# A Nanobody Against a DUF6894 Domain-Containing Protein

Let us begin with a glutamate. It sat at the end of a run of aspartates, in a strikingly acidic loop of our target, a DUF6894 domain-containing protein. An acidic helix and some partly hydrophobic strands completed the site.

The target: MPRFFFSIVSGQHILDDDEGSDLASLDQAIEEARKDARELMSEAILQGHDISEGCVVIRDSARELLKVVPFADALDRKP

The starting nanobody: DVQLQASGGGSVQAGGSLRLSCVASQNTFFFLRIGWYRQVPGSQRERVALIRIAHIYYAGSVEGRFTISRDNAKNSIYLQMNNLKPEDSAVYYCRASGSGVYWGQGTQVTVSS

Co-folded model of the target and the binder:
Amino acid sequence: MPRFFFSIVSGQHILDDDEGSDLASLDQAIEEARKDARELMSEAILQGHDISEGCVVIRDSARELLKVVPFADALDRKP
Amino acid sequence: DVQLQASGGGSVQAGGSLRLSCVASQNTFFFLRIGWYRQVPGSQRERVALIRIAHIYYAGSVEGRFTISRDNAKNSIYLQMNNLKPEDSAVYYCRASGSGVYWGQGTQVTVSS
Repeated sequence: MPRFFFSIVSGQHILDDDEGSDLASLDQAIEEARKDARELMSEAILQGHDISEGCVVIRDSARELLKVVPFADALDRKP
Repeated sequence: DVQLQASGGGSVQAGGSLRLSCVASQNTFFFLRIGWYRQVPGSQRERVALIRIAHIYYAGSVEGRFTISRDNAKNSIYLQMNNLKPEDSAVYYCRASGSGVYWGQGTQVTVSS
């Protein structure tokens, strides 16, 4: 099972993933990143902050970049 | 610098329950991963339960018996441990990671047959 590492970038804050998660595919990792983005934005709103400029960065075990998932892309903006 | 303070350990008979608490010195919003690990003397620490932002994971040996939860307003996580078994006896630690890796002091859980 491939392992994916989820880092969070929001403003000047960087949260690094030291453990990673074993997931079946990159598509599954992207969906987990989208859920994470929504959770983070929800909590930030409760604290009075807009962090929609942030992103989740997905890397493999070699620390190679696989995908950048902007927080804003986790929201459905299409009517 | 992040400080984590775990509490709630103790002695209990098999089949009993305990609830562990871990209080962080800063808002848990800033942790990528936060959860509970345990260690029996002479062994490596093992992951018991983990919150990774929107996702929760349990070790197979505790699934269905232990529940992790988070209260961001109190900068706290909890581990509700039900139907405890002697093999659950260990020192339990809370751990957080994100901007660094942080460990709380251990709290002893002892389950008697």

All structures and outcomes here were computed rather than measured, so real binding may differ. Numbering is sequential along each chain, with no antibody scheme.

That glutamate was target E19, met by nanobody Y37, R47 and R95. CDR2 lay against the helix, and CDR3 ran beside the acidic loop. Each round made swaps in the working design, the best nanobody so far, and was judged against it.

## The helix and the acidic loop

Round one swapped N to H at position 27, L to Y at position 50 and A to K at position 54. N27 had grazed target Q47, and L50 target E19. A54, in CDR2, had rested against target K35, D36 and E39, its backbone hydrogen-bonded to D36.

Predicted affinity fell sharply. K54 kept only target E39, while the neighbouring I53 and H55 lost target I8 and E32, respectively. Lysine may have crowded the helix, though the other swaps could have contributed.

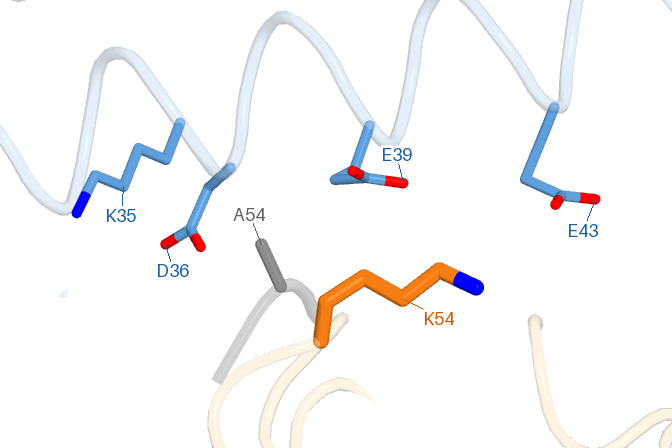
A to K at position 54, with the old side chain gray, the new one orange, and target K35, D36, E39 and E43 blue. In every panel, a dashed line is a polar contact in that particular model; the discussion ignores those that don't recur across predictions.

Round two changed F to V at position 31 and R to D at position 95. F31 had brushed target L15, while R95, in CDR3, had formed salt bridges with target D18 and E19.

The predicted loss was large, and the nanobody could not be placed reliably. Most likely, an acid facing acids turned attraction into repulsion, although that swap was not tested alone.

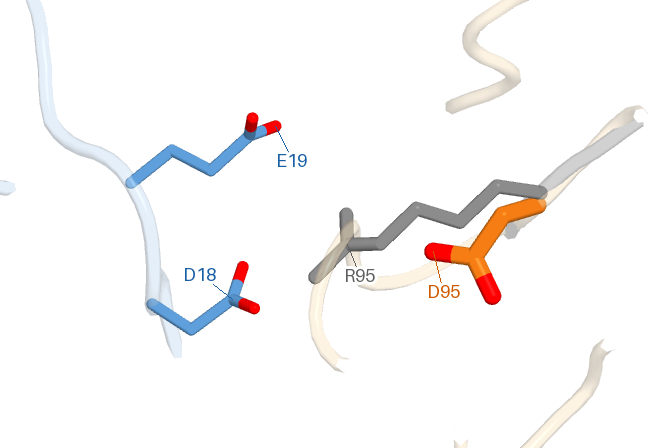
R to D at position 95, overlaid on the earlier pose beside target D18 and E19.

Round three tried G to V at position 98, where CDR3 had made a backbone-to-backbone hydrogen bond with target D16.

Predicted affinity fell. The bond disappeared, and valine only skimmed target L15. Glycine allows backbone shapes that branched residues resist, and this bond may have needed one.

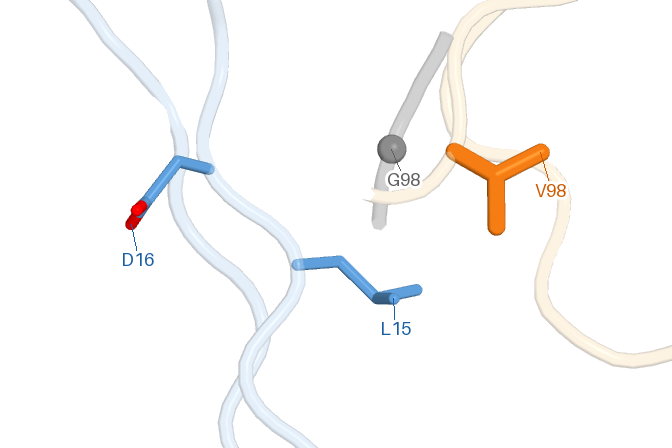
G to V at position 98, near target L15 and D16.

Round four combined F to R at position 31, I to H at position 53 and G to V at position 98. F31 had lain lightly on target L15, and G98 had bonded to target D16. I53, in CDR2, had nestled among target I8, D36, E39 and L40.

A steep predicted loss followed, with no dependable arrangement of the complex. The valine had already been costly alone, and a polar ring at position 53 plausibly added to that.

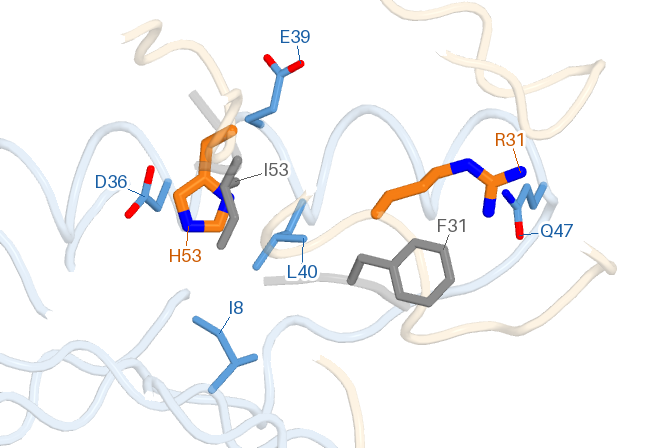
I to H at position 53 and F to R at position 31, overlaid on the earlier pose near target I8, L40 and Q47.

Round five swapped I to F at position 53, against the target helix, and R to Q at position 95, the partner of target D18 and E19.

Predicted affinity fell a long way, leaving the nanobody's placement uncertain. Neutral glutamine cannot form salt bridges, and phenylalanine may have been too bulky. Either could have been responsible.

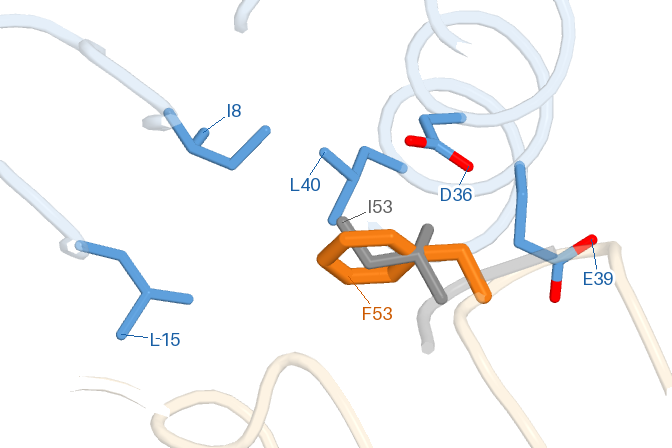
I to F at position 53, among target I8, L15, D36, E39 and L40.

## CDR1 and the tip of CDR2

Round six changed F to L at position 30 and A to S at position 54. F30 had grazed target H13 and L15, and A54 had sat against the helix.

The result was a predicted loss. L30 brushed target L15, while S54 retained only target E39, losing the backbone bond to D36. Perhaps even a hydroxyl disturbed this close fit, but the swaps were not separated.

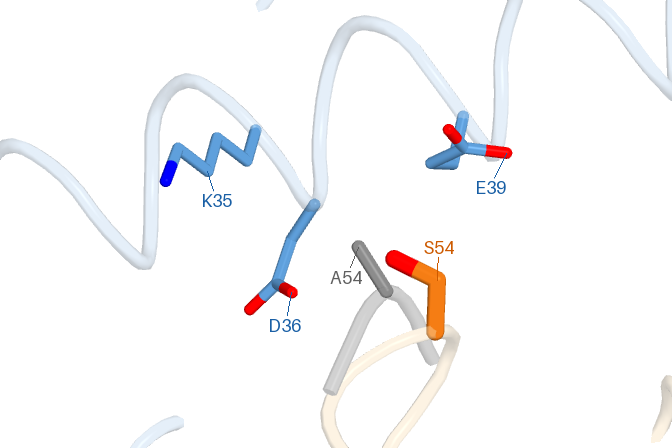
A to S at position 54, beside target K35, D36 and E39.

Round seven revisited those same contacts with F to Y at position 30 and A to V at position 54.

Predicted affinity fell. Yet V54 kept the backbone bond, and Y30 now leaned on target L40, E43 and Q47. Valine no longer packed against target D36, and nanobody R47 approached the like-charged target R3, suggesting a shift that cost more than the new contacts repaid.

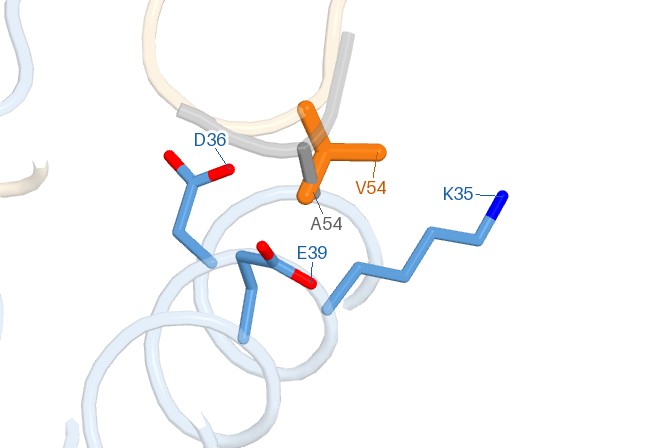
A to V at position 54, beside target K35, D36 and E39.

## The strand edge and the helix face

Round eight made one swap in CDR3, S to K at position 99. Serine had scarcely reached target I14 and L15.

Predicted affinity rose, and K99 joined the working design. Lysine hydrogen-bonded to target H13 and lay against L15. Its length probably helped it reach the strand, and its charge may have suited the acidic surroundings.

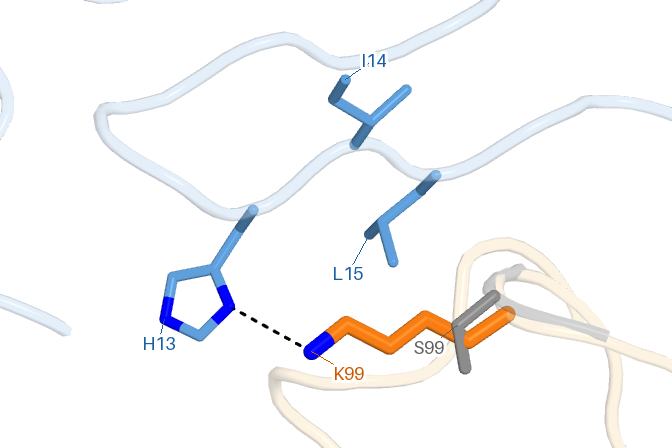
S to K at position 99, along target H13, I14 and L15.

Round nine swapped I to H at position 53 and H to N at position 55. I53 had contacted target D36, E39 and L40. H55 had touched target E32 and K35, hydrogen-bonding to D36 and the E32 backbone.

This brought a large predicted loss. H53 touched the same residues and N55 kept the hydrogen bonds, but nanobody A54, N72 and S97 each lost contact of some kind. Histidine may have been a poor substitute for a hydrocarbon beside target L40.

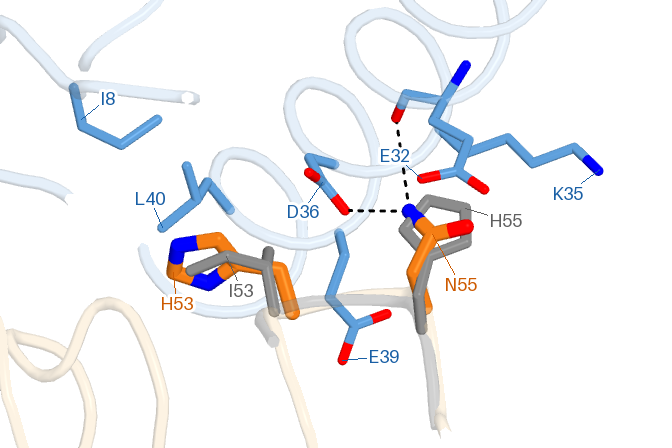
I to H at position 53 and H to N at position 55, facing target E32, D36, E39 and L40.

Round ten tried F to Y at position 31, beside target L15, and S to H at position 97, where serine had hydrogen-bonded to target D18.

Predicted affinity fell heavily. Y31 made no lasting contact, and H97 touched target D18 without bonding. The bonds from G98 to target D16 and from K99 to target H13 also vanished, so the ring may have displaced CDR3.

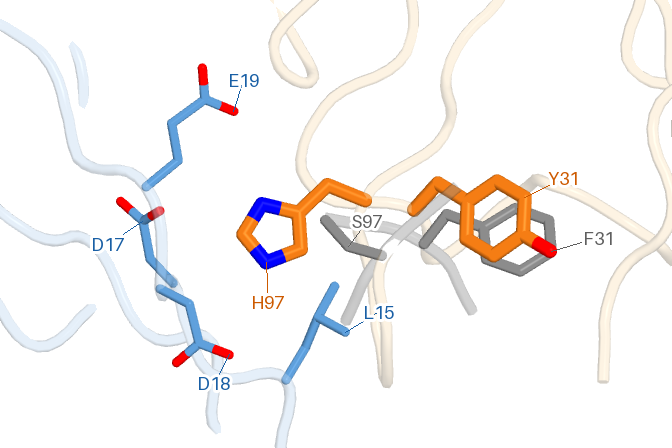
S to H at position 97 and F to Y at position 31, near target L15, D17, D18 and E19.

Round eleven changed R to N at position 52, I to Y at position 53 and V to L at position 101. R52 had salt-bridged target E32 and D36, touched F6 and bonded to S21. I53 had rested on the helix, and V101 had grazed target D18.

The predicted loss was severe, and no trustworthy complex emerged. Removing a positive charge and adding bulk next door probably undermined CDR2, though neither was isolated.

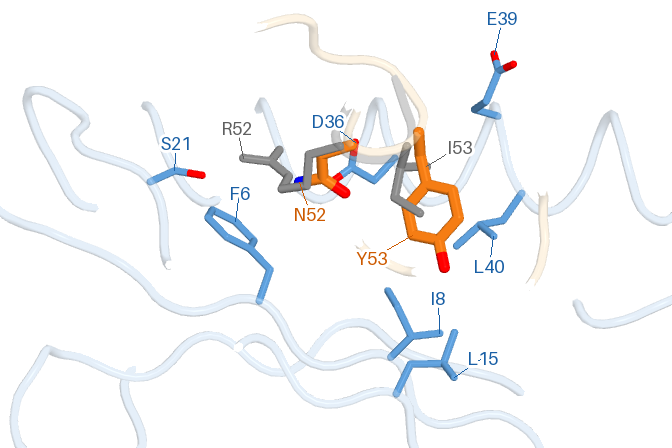
I to Y at position 53 and R to N at position 52, near target F6, S21, D36 and L40.

Round twelve swapped A to S at position 54 and H to Y at position 55, both bonded to target D36. It also returned K to S at position 99, beside target H13 and L15.

Predicted affinity fell far. S54 gained hydrogen bonds to target D36, but Y55 merely rested on E32, and S99 lost the bond to target H13. The losses apparently outweighed the new bonds.

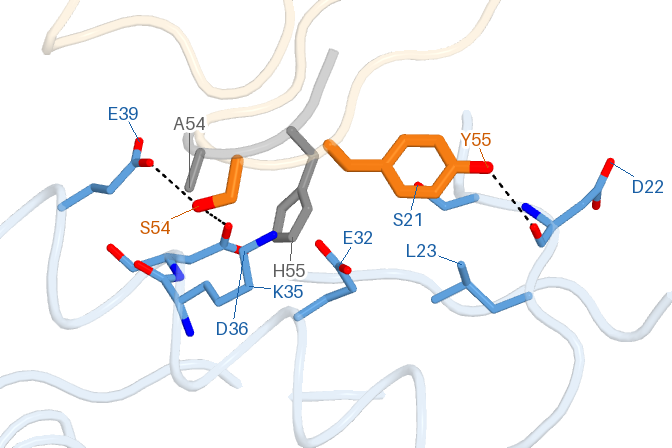
A to S at position 54 and H to Y at position 55, near target E32, K35, D36 and E39.

## Around the acidic loop

Round thirteen changed T to L at position 28 and L to H at position 50. T28 had made no lasting contact, and L50 had only brushed target E19.

There was a predicted gain, and both swaps were carried forward. Neither new residue touched the target steadily, while nanobody N72 stopped packing against target E43 and S97 lost its bond to target D18. The contacts did not explain this result.

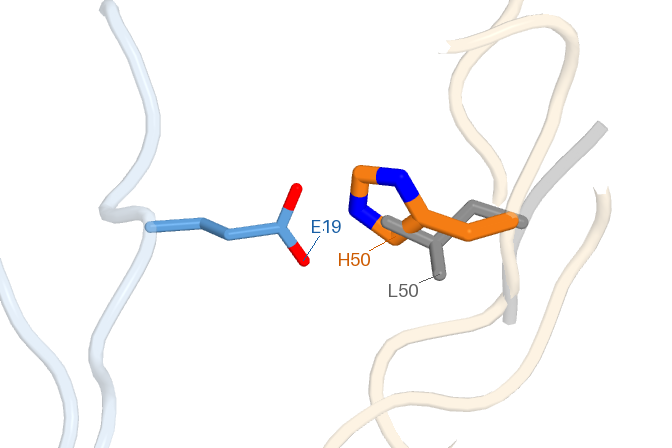
L to H at position 50, near target E19.

Round fourteen tried S to Y at position 97, where serine by then only grazed target D18.

Predicted affinity fell. Tyrosine bonded to the backbone of target D18 and pressed on E19, but nanobody Y37 lost its bond to E19, and R52 its bond to target S21. Like histidine earlier, a ring here seemed to disturb other contacts.

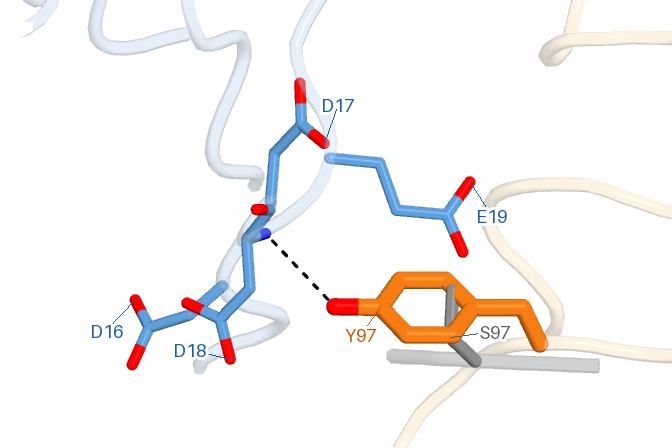
S to Y at position 97, beside target D16, D17, D18 and E19.

## Partners of target H13 and the helix acids

Round fifteen combined F to Y at position 30, I to T at position 53 and H to N at position 55. F30 had leaned on target H13, I53 on target I8 and the helix, and H55 had bonded to target E32 and D36.

The outcome was a large predicted loss. Y30 kept its contact and N55 the bonds, but T53 did not reach target I8. Smaller and more polar, threonine probably filled this hydrophobic spot poorly.

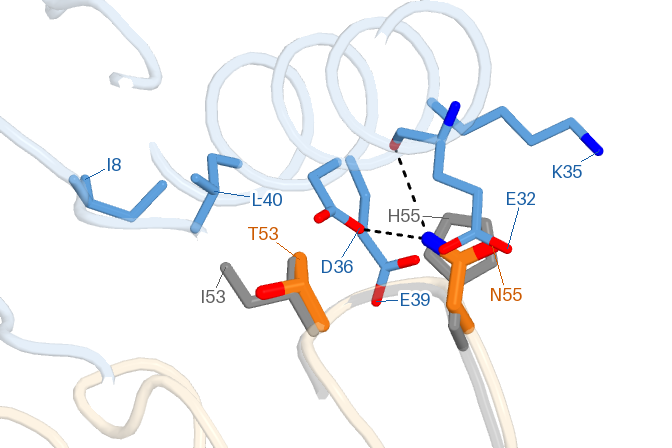
I to T at position 53 and H to N at position 55, near target I8, E32, D36 and L40.

Round sixteen swapped K to E at position 99, where lysine had lain against target H13 and L15.

Predicted affinity fell. Glutamate hydrogen-bonded to target H13 but left L15. That bond alone seemed insufficient, pointing to packing, positive charge or both as lysine's advantage.

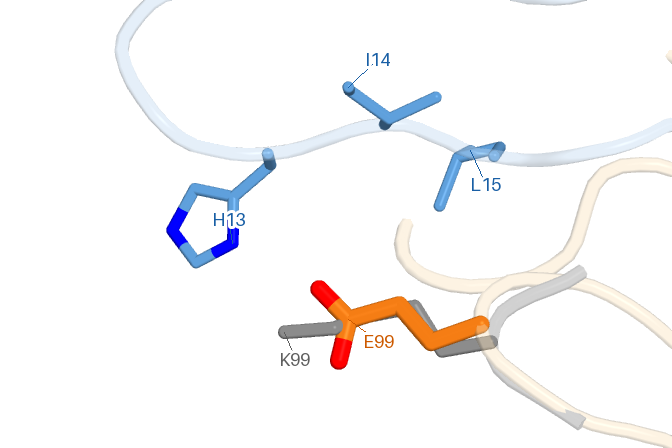
K to E at position 99, along target H13, I14 and L15.

Round seventeen changed F to N at position 30, R to K at position 52 and H to N at position 55. F30 had touched target H13, while R52 and H55 had both engaged target E32 and D36.

Predicted affinity rose, and all three swaps were kept. N30 only brushed target L15. K52 preserved the salt bridges and the contact with target F6, and N55 the hydrogen bonds. Nanobody L32, R47 and Y57 gained packing against target I8, E19 and E32, respectively. Smaller side chains may have let the surfaces settle together, though no single swap could be credited. Since N55 was tolerated here, position 53 became the likelier culprit in rounds nine and fifteen.

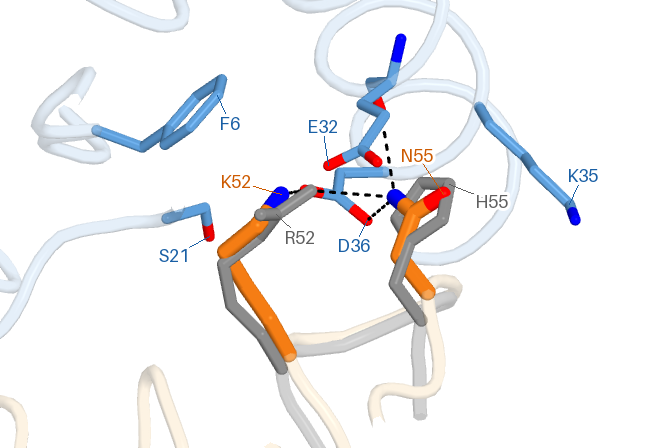
R to K at position 52 and H to N at position 55, near target F6, S21, E32, K35 and D36.

## The whole interface

That working design was the best overall. It carried L28, N30, H50, K52, N55 and K99, with a confidently modelled interface and a large predicted gain over the start.

Its sequence: DVQLQASGGGSVQAGGSLRLSCVASQNLFNFLRIGWYRQVPGSQRERVAHIKIANIYYAGSVEGRFTISRDNAKNSIYLQMNNLKPEDSAVYYCRASGKGVYWGQGTQVTVSS

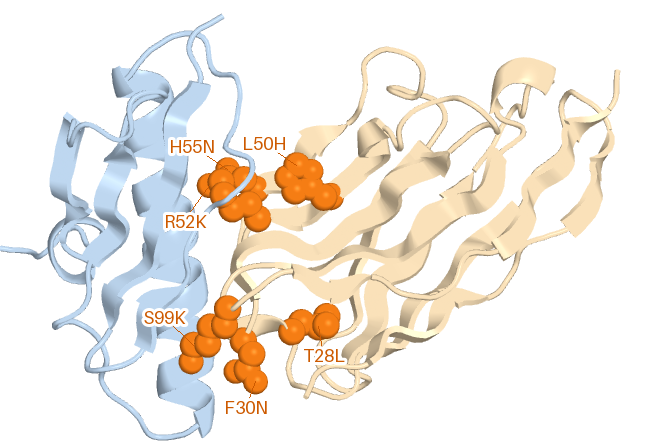
The final complex, with the target pale blue, the nanobody pale orange and the changed side chains as orange spheres.

So what did this target want? At the acidic loop, the predictions favored positive partners: nanobody R33 for target D17, R47 for E19, and R95 for D18 and E19, though only R95 was varied. Nearby, they favored a small serine at position 97, glycine at 98 and lysine at 99.

At the helix, they favored a positive side chain at nanobody position 52, isoleucine at 53, alanine at 54 and a compact hydrogen-bonding residue at 55, all inferred from combined swaps.

The things to avoid, by these predictions, were acids at positions 95 and 99, lost charge at 52 or 95, rings or polar groups at 53, and extra bulk at 54, 97 or 98. New contacts seldom paid when established ones were lost along the way.